# Side-chain replacements in a minibinder against cob(I)yrinic acid a,c-diamide adenosyltransferase

The target was cob(I)yrinic acid a,c-diamide adenosyltransferase from Bacillota.

Target sequence: MLHIYSGNGKGKTTAGFGLVLRQTGYERRVAVAQFLKDGTSGELRALQALSCVKVRATRMPHGFYFQMQEQEQLETRQGIQELFAWVKDRAKECTCIFLDEVLDAVQLGLLKEEELLHFLQEHRDLEIILTGRNPSQELLDICDYHTEMVEHRHPYQKGIAARKGVEY

Starting binder sequence: GMAEIKRVIYMIFTDYDDTAEAALEYLNRILKIGKDSGLEGDSIVLTIQDLKDRLQALPPSEQKNWIKKIEIELMIWLKAN

In silico complex, binder last:
């Protein structure tokens, strides 16, 4: 079944990892791909110790994508494509796939949405979790679960910065 | 200073108002903080100026999608800094 956690609020990635954790509680094989993160968050450190979980992250190269030269933009897109190829290989041996921030990668033009949709349609028998902002109507039409995280209050509005074990 | 700039960046990508007017207000606020704090030469302030210039050069029909991309890239920057 397809799960989408969307919205501007905190908790999308945390909710996705909640499902991953539940899967590991039944010793199921899980792959986690983080599309726009550096792979250093606290929950990854805990999950990497589990033999049933495979983790791979790809981060933006230096600077802002819109400011990159054409060659750097190409390399960034190629890195995202390599991560997605890794996901396709893991789908052959996993029952759960978590694509963290994949919707953001699609929105930046780093991954073609039609490639994502094709993958999702080929793997209806898996638990697949997507996170990010602004999912397309086509994705929403095929999902089984959609939860939107709406922020009403956050400490950043009062000048409190990101904290270890909470935001990362 | 920089802490205040980061706070306004956070507001950009958590605000539900995705109009060009709202985006420009936040970008201009960051530029003013940069000027008042002596940070005009800081890479993030120069990037915010570039984002503003690009937004204003776009036809209105393209501005909303550009704002969504800006929000994602600024979120990535904020998490790394």
């Amino acid at each position: 079944m397809l799960h989408i956690y969307s919205g501007n609020g905190k908790g999308k990635t945390t909710a996705g990892f909640g499902l991953v954790l539940r899967q590991t509680g039944y010793e199921r094989r899980v792959a986690v791909a983080q599309f726009l993160k550096d792979g250093t968050s606290g929950e990854l450190r805990a999950l990497q110790a589990l033999s049933c979980v495979k983790v791979r992250a790809t981060r933006m190269p230096h600077g802002f994508y819109f400011q990159m030269q054409e060659q750097e933009q190409l390399e960034t897109r190629q890195g995202i494509q390599e991560l997605f190829a890794w996901v396709k290989d893991r789908a052959k041996e996993c029952t759960c796939i978590f694509l963290d921030e994949v919707l953001d990668a699609v929105q930046l033009g780093l991954l073609k949405e039609e490639e994502l949709l094709h993958f999702l349609q080929e793997h209806r028998d898996l638990e697949i979790i997507l996170t990010g902002r602004n999912p397309s109507q086509e994705l929403l039409d095929i999902c089984d679960y959609h939860t939107e995280m709406v922020e009403h209050r956050h400490p950043y509005q009062k000048g409190i910065a990101a904290r270890k074990g909470v935001e990362y | 200073g920089m802490a205040e700039i980061k706070r306004v960046i956070y507001m950009i990508f958590t605000d539900y108002d995705d109009t060009a007017e709202a985006a420009l207000e936040y970008l201009n606020r960051i530029l003013k903080i940069g000027k008042d704090s002596g940070l005009e030469g800081d890479s993030i302030v120069l990037t915010i100026q570039d984002l503003k210039d690009r937004l204003q050069a776009l036809p209105p029909s393209e501005q909303k999608n550009w704002i969504k991309k800006i929000e994602i890239e600024l979120m990535i920057w904020l998490k790394a800094n």

All structures and outcomes here were predicted rather than measured, so real binding may differ.

## Helices 1 and 4

Trial 1 combined three binder replacements: Y to G at position 10, K to E at position 69 and I to R at position 72. In helix 1, Y10 had hydrogen-bonded to target E151 and lain against H154 and Y156. In helix 4, K69 had touched target L108, and I72 target D104, Q107 and L108. The variant underperformed the starting design by a wide margin in silico and could not be placed reliably on the target. Lost packing was a plausible cause, but no single replacement could be blamed.

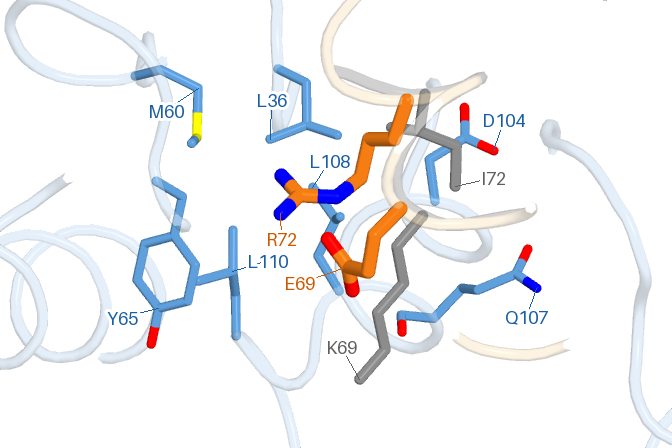
I to R at position 72 and K to E at position 69, overlaid on the earlier pose near target D104, Q107 and L108, with old side chains gray, new ones orange and target residues blue. Each close-up shows one of several predicted models, with close polar atoms joined by dashes; the text goes by what most predictions agree on, which may be fewer bonds.

Trial 2 changed R to L at position 7, Y to M at position 10 and D to Y at position 50. Alongside the Y10 contacts above, R7 had grazed target Y156, Q157 and G159, while D50 in helix 3 had hydrogen-bonded to target Q67. This variant also underperformed severely, yielding no dependable binding geometry. Both trials removed Y10, which suggested, without proving, that this position mattered.

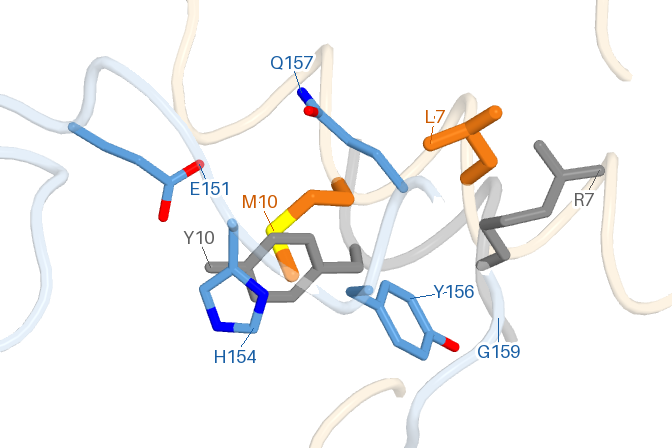
Y to M at position 10 and R to L at position 7, near target E151, H154 and Y156.

## Polar and aromatic contacts along helix 4

In trial 3, K to R at position 79 altered a residue salt-bridged to target E101. The variant outperformed the starting design in silico and became the incumbent. Arginine kept the bridge, hydrogen-bonded to the backbone of target L36 and rested against K37. Its broad guanidinium group probably allowed it to engage several partners at once.

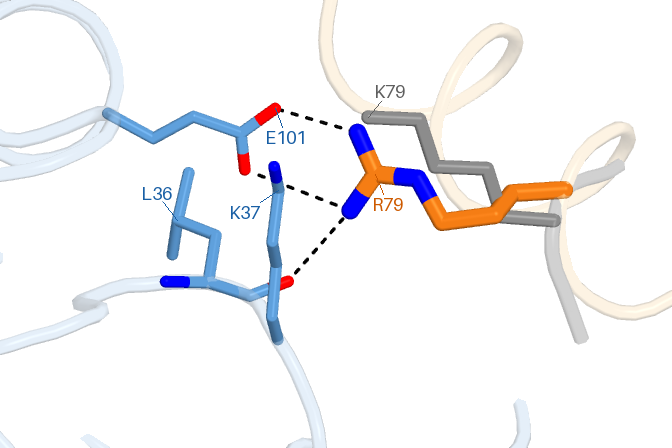
K to R at position 79, near target L36, K37 and E101.

Trial 4 changed E to M at position 73. The glutamate had touched target F64, Y65 and L108 and hydrogen-bonded to the backbone of Y65 and F66. The replacement underperformed the incumbent. Methionine lay against target F64 and F66, and binder T14 gained contact with target E151, but this packing apparently could not make up for the lost hydrogen bonds.

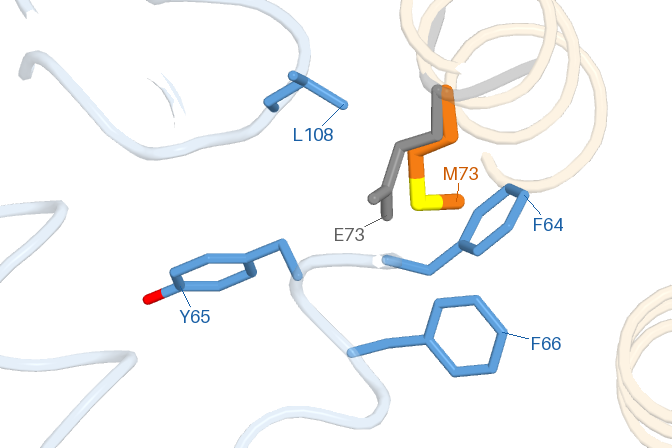
E to M at position 73, near target F64, Y65, F66 and L108.

Trial 5 introduced L to K at position 78, where leucine had rested against target Y156. Computed performance was essentially unchanged, and the incumbent stayed. Lysine kept that contact and added a hydrogen bond to the tyrosine, evidently with little net benefit.

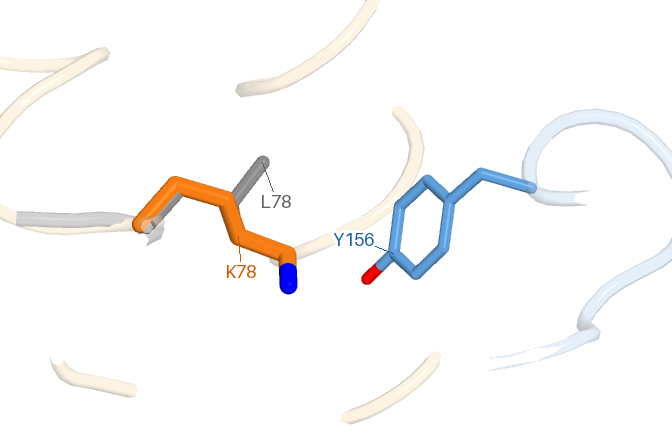
L to K at position 78, near target Y156.

In trial 6, W to I at position 77 replaced a ring that had lain against target F64. The variant greatly underperformed in silico, and its placement became uncertain. A small branched side chain probably could not cover the phenylalanine as the broad indole had.

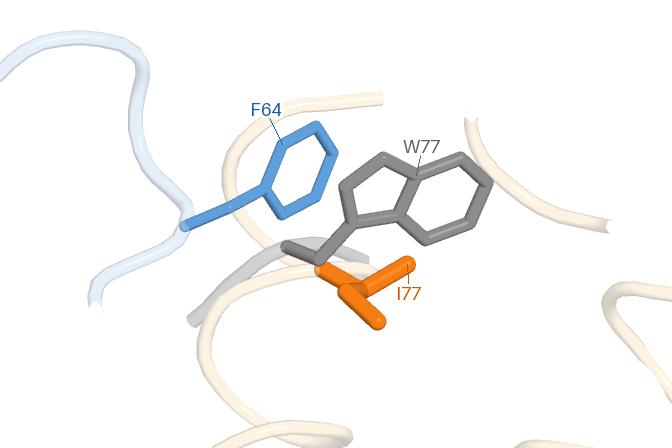
W to I at position 77, near target F64.

Trial 7, E to K at position 71, reversed the charge of a residue salt-bridged to target R133. It outperformed the incumbent and was carried forward. Lysine only brushed that arginine, while binder I72 gained contact with it and binder D15 formed a backbone hydrogen bond to target N8. Releasing the salt bridge may have let the interface settle differently, although the contacts did not fully explain the gain.

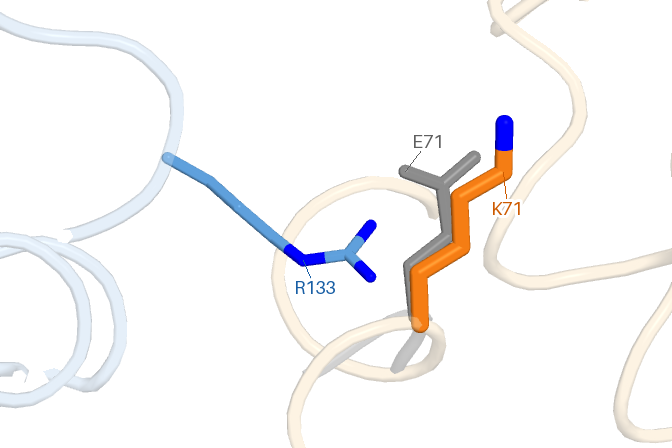
E to K at position 71, near target R133.

Trial 8 revisited the leucine beside target Y156 with L to M at position 78. The result was level with the incumbent, which was retained. Methionine made no lasting target contact, and binder Y10 and T47 lost their packing against target Q157 and Q67, respectively, apparently at little cost.

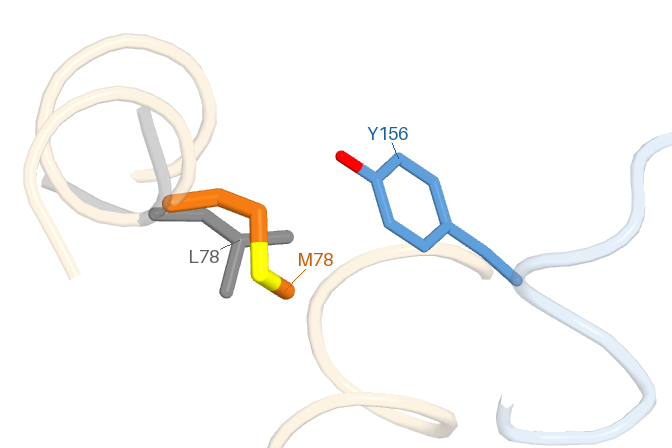
L to M at position 78, near target Y156.

Trial 9 changed the same residue, L to I at position 78. Performance again held steady in silico, although isoleucine had no stable partner on the target. Leucine stayed, but three neutral replacements suggested that its contact contributed little.

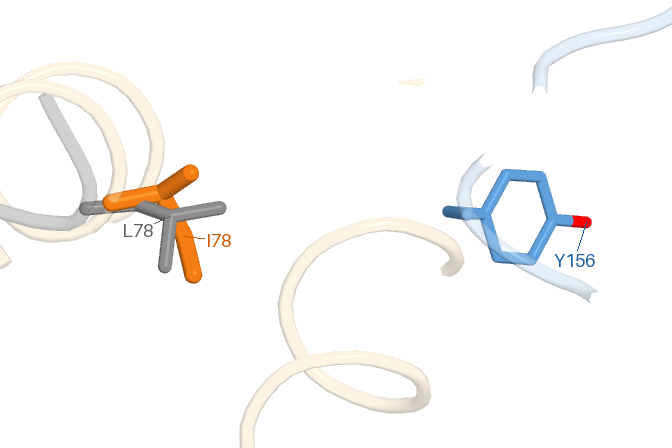
L to I at position 78, near target Y156.

## The target surfaces around E151 and F64

Trial 10 combined Y to R at position 10, D to S at position 15 and L to I at position 51. Y10 had contacted target E151, H154, Y156 and Q157, the backbone of loop residue D15 had bonded to target N8, and L51 in helix 3 had touched target F66. Together the replacements outperformed the incumbent in silico, and all were kept. R10 formed a salt bridge with target E151, hydrogen-bonded to H154 and still lay against H154 and Y156. S15 and I51 preserved their predecessors' contacts, while binder R7 settled against target Y156 and binder T47 lost its packing with target Q67. The new charge pair offered one explanation, but its contribution was not isolated.

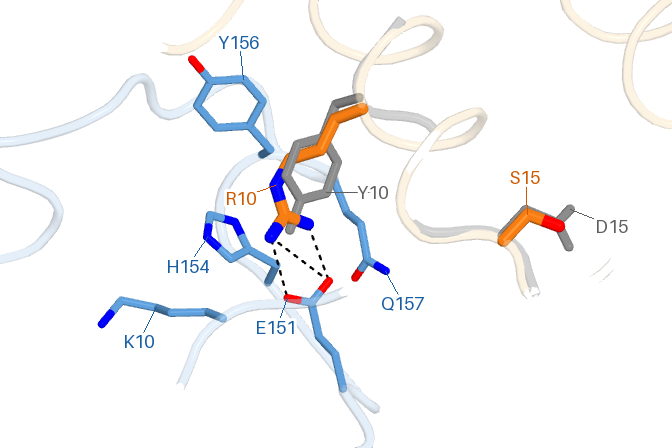
Y to R at position 10 and D to S at position 15, near target E151, H154 and Y156.

Trial 11 changed K to Q at position 32, T to V at position 47 and M to E at position 75. K32 in helix 2 had lacked a stable target contact, T47 had touched target F64, and M75 had grazed target E101 and R133. The variant roughly matched the incumbent and was not adopted. Valine preserved the threonine's contact, and E75 formed a salt bridge with target R133, which lost its packing against binder F13. These effects may have cancelled.

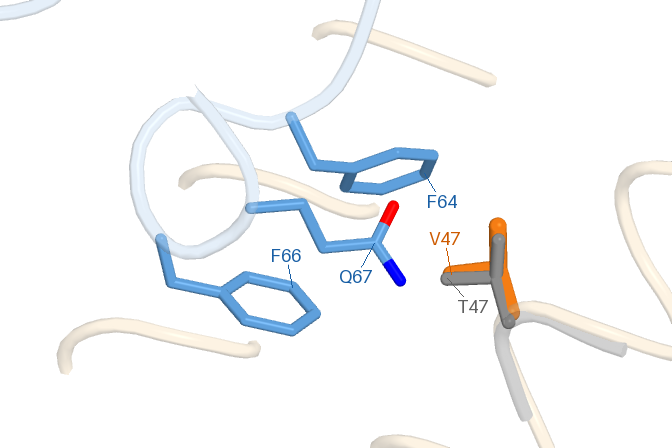
T to V at position 47, near target F64, F66 and Q67.

In trial 12, E to D at position 73 shortened the side chain bonded to the backbone of target Y65 and F66. In silico, the variant underperformed. Aspartate still touched target F64 and Y65 but hydrogen-bonded only to Y65, and binder F13 lost its packing with target R133. Together with the methionine result, this suggested that the site preferred a carboxylate with glutamate's reach.

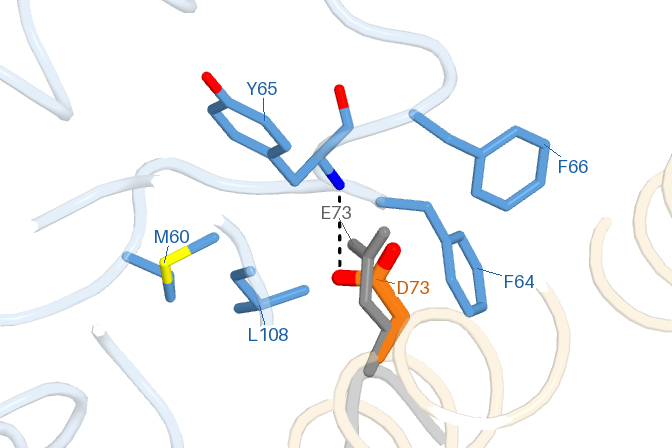
E to D at position 73, near target F64, Y65 and F66.

## The end of helix 1 and target R133

Trial 13 combined R to H at position 10, F to A at position 13 and T to V at position 47. R10 had engaged target E151, H154 and Y156, F13 had met target R133 through both packing and a backbone hydrogen bond, and T47 had touched target F64. The variant performed on a par with the incumbent, which stayed. H10 retained only the packing against target H154 and Y156, A13 only the backbone bond, and V47 the contact with target F64. The salt bridge at position 10 therefore seemed dispensable, at least in this combination.

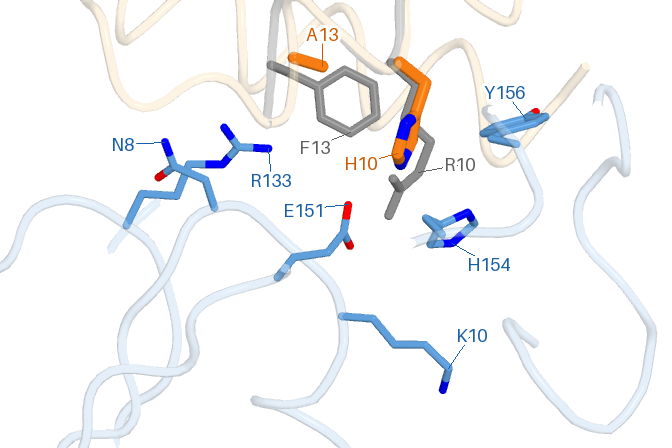
R to H at position 10 and F to A at position 13, near target R133, E151, H154 and Y156.

Trial 14, F to T at position 13, removed the ring beside target R133. It neither outperformed nor underperformed in silico and was set aside. Binder R10 lost its hydrogen bond to target H154, but T13 kept the backbone bond, which requires no particular side chain.

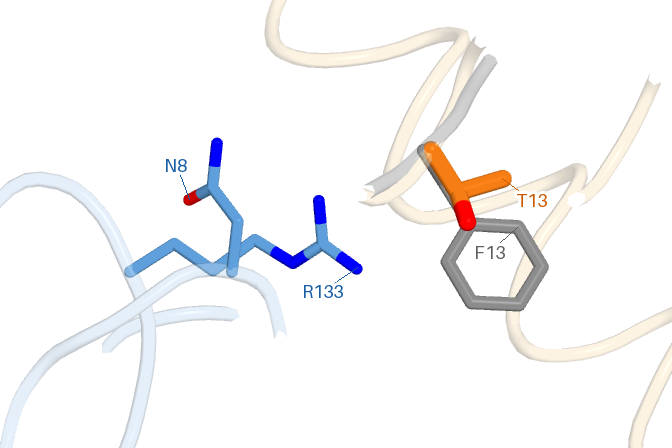
F to T at position 13, near target N8 and R133.

Trial 15 changed F to A at position 13, K to M at position 69 and I to Q at position 70. F13 had touched target R133, K69 target Q107 and L108, and I70 target F66. The outcome was comparable to the incumbent's, and nothing was adopted. A13 kept the backbone bond, and M69 and Q70 kept the old partners. Binder T14, T47 and D50 gained contacts with target N8, Q67 and F66, respectively. These perhaps offset the lost hydrogen bonds from binder R10 to target H154 and from binder E73 to the backbone of target F66.

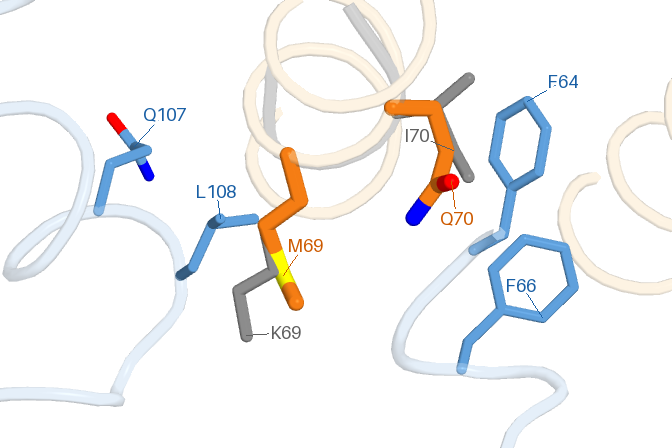
K to M at position 69 and I to Q at position 70, near target F66, Q107 and L108.

Trial 16 made the replacement F to A at position 13 alone, again removing the ring beside target R133. The variant was about even with the incumbent in silico and did not displace it. The backbone bond persisted, although binder R10 and R79 lost their hydrogen bonds to target H154 and L36, respectively. The ring thus appeared to add little.

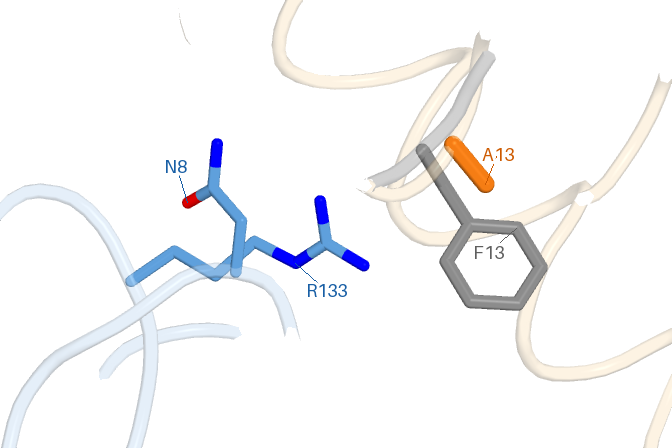
F to A at position 13, near target N8 and R133.

## The interface as a whole

The best design came from trial 10 and carried R10, S15, I51, K71 and R79. It far outperformed the starting design in silico, and its interface was predicted with confidence.

Final binder sequence: GMAEIKRVIRMIFTSYDDTAEAALEYLNRILKIGKDSGLEGDSIVLTIQDIKDRLQALPPSEQKNWIKKIKIELMIWLRAN

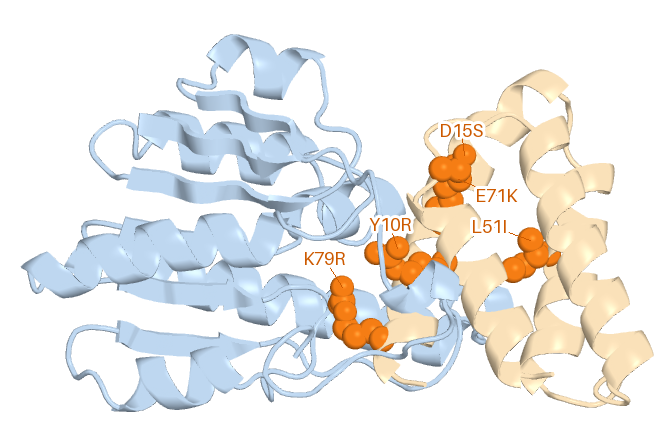
The final complex, with the target pale blue, the binder pale orange and side chains that differ from the start as orange spheres.

The predictions favored a binder that covered the target's aromatic F64–F66 patch, with tryptophan at position 77 against target F64 and glutamate at position 73 reaching the neighboring target backbone. They preferred arginine to lysine at position 79, facing target E101, and lysine to glutamate at position 71, despite the nearby target R133. At position 10, they were compatible with tyrosine, arginine or histidine, whose flat polar groups lay against target H154 and Y156. Positions 13 and 78 tolerated every replacement tried.

The predictions argued against shortening E73 or making it nonpolar, and against exchanging W77 for a smaller aliphatic residue. Less certainly, because these replacements came in groups, they disfavored glycine or methionine at position 10 and added charges of the kind tried beside target L108, namely glutamate at position 69 with arginine at position 72.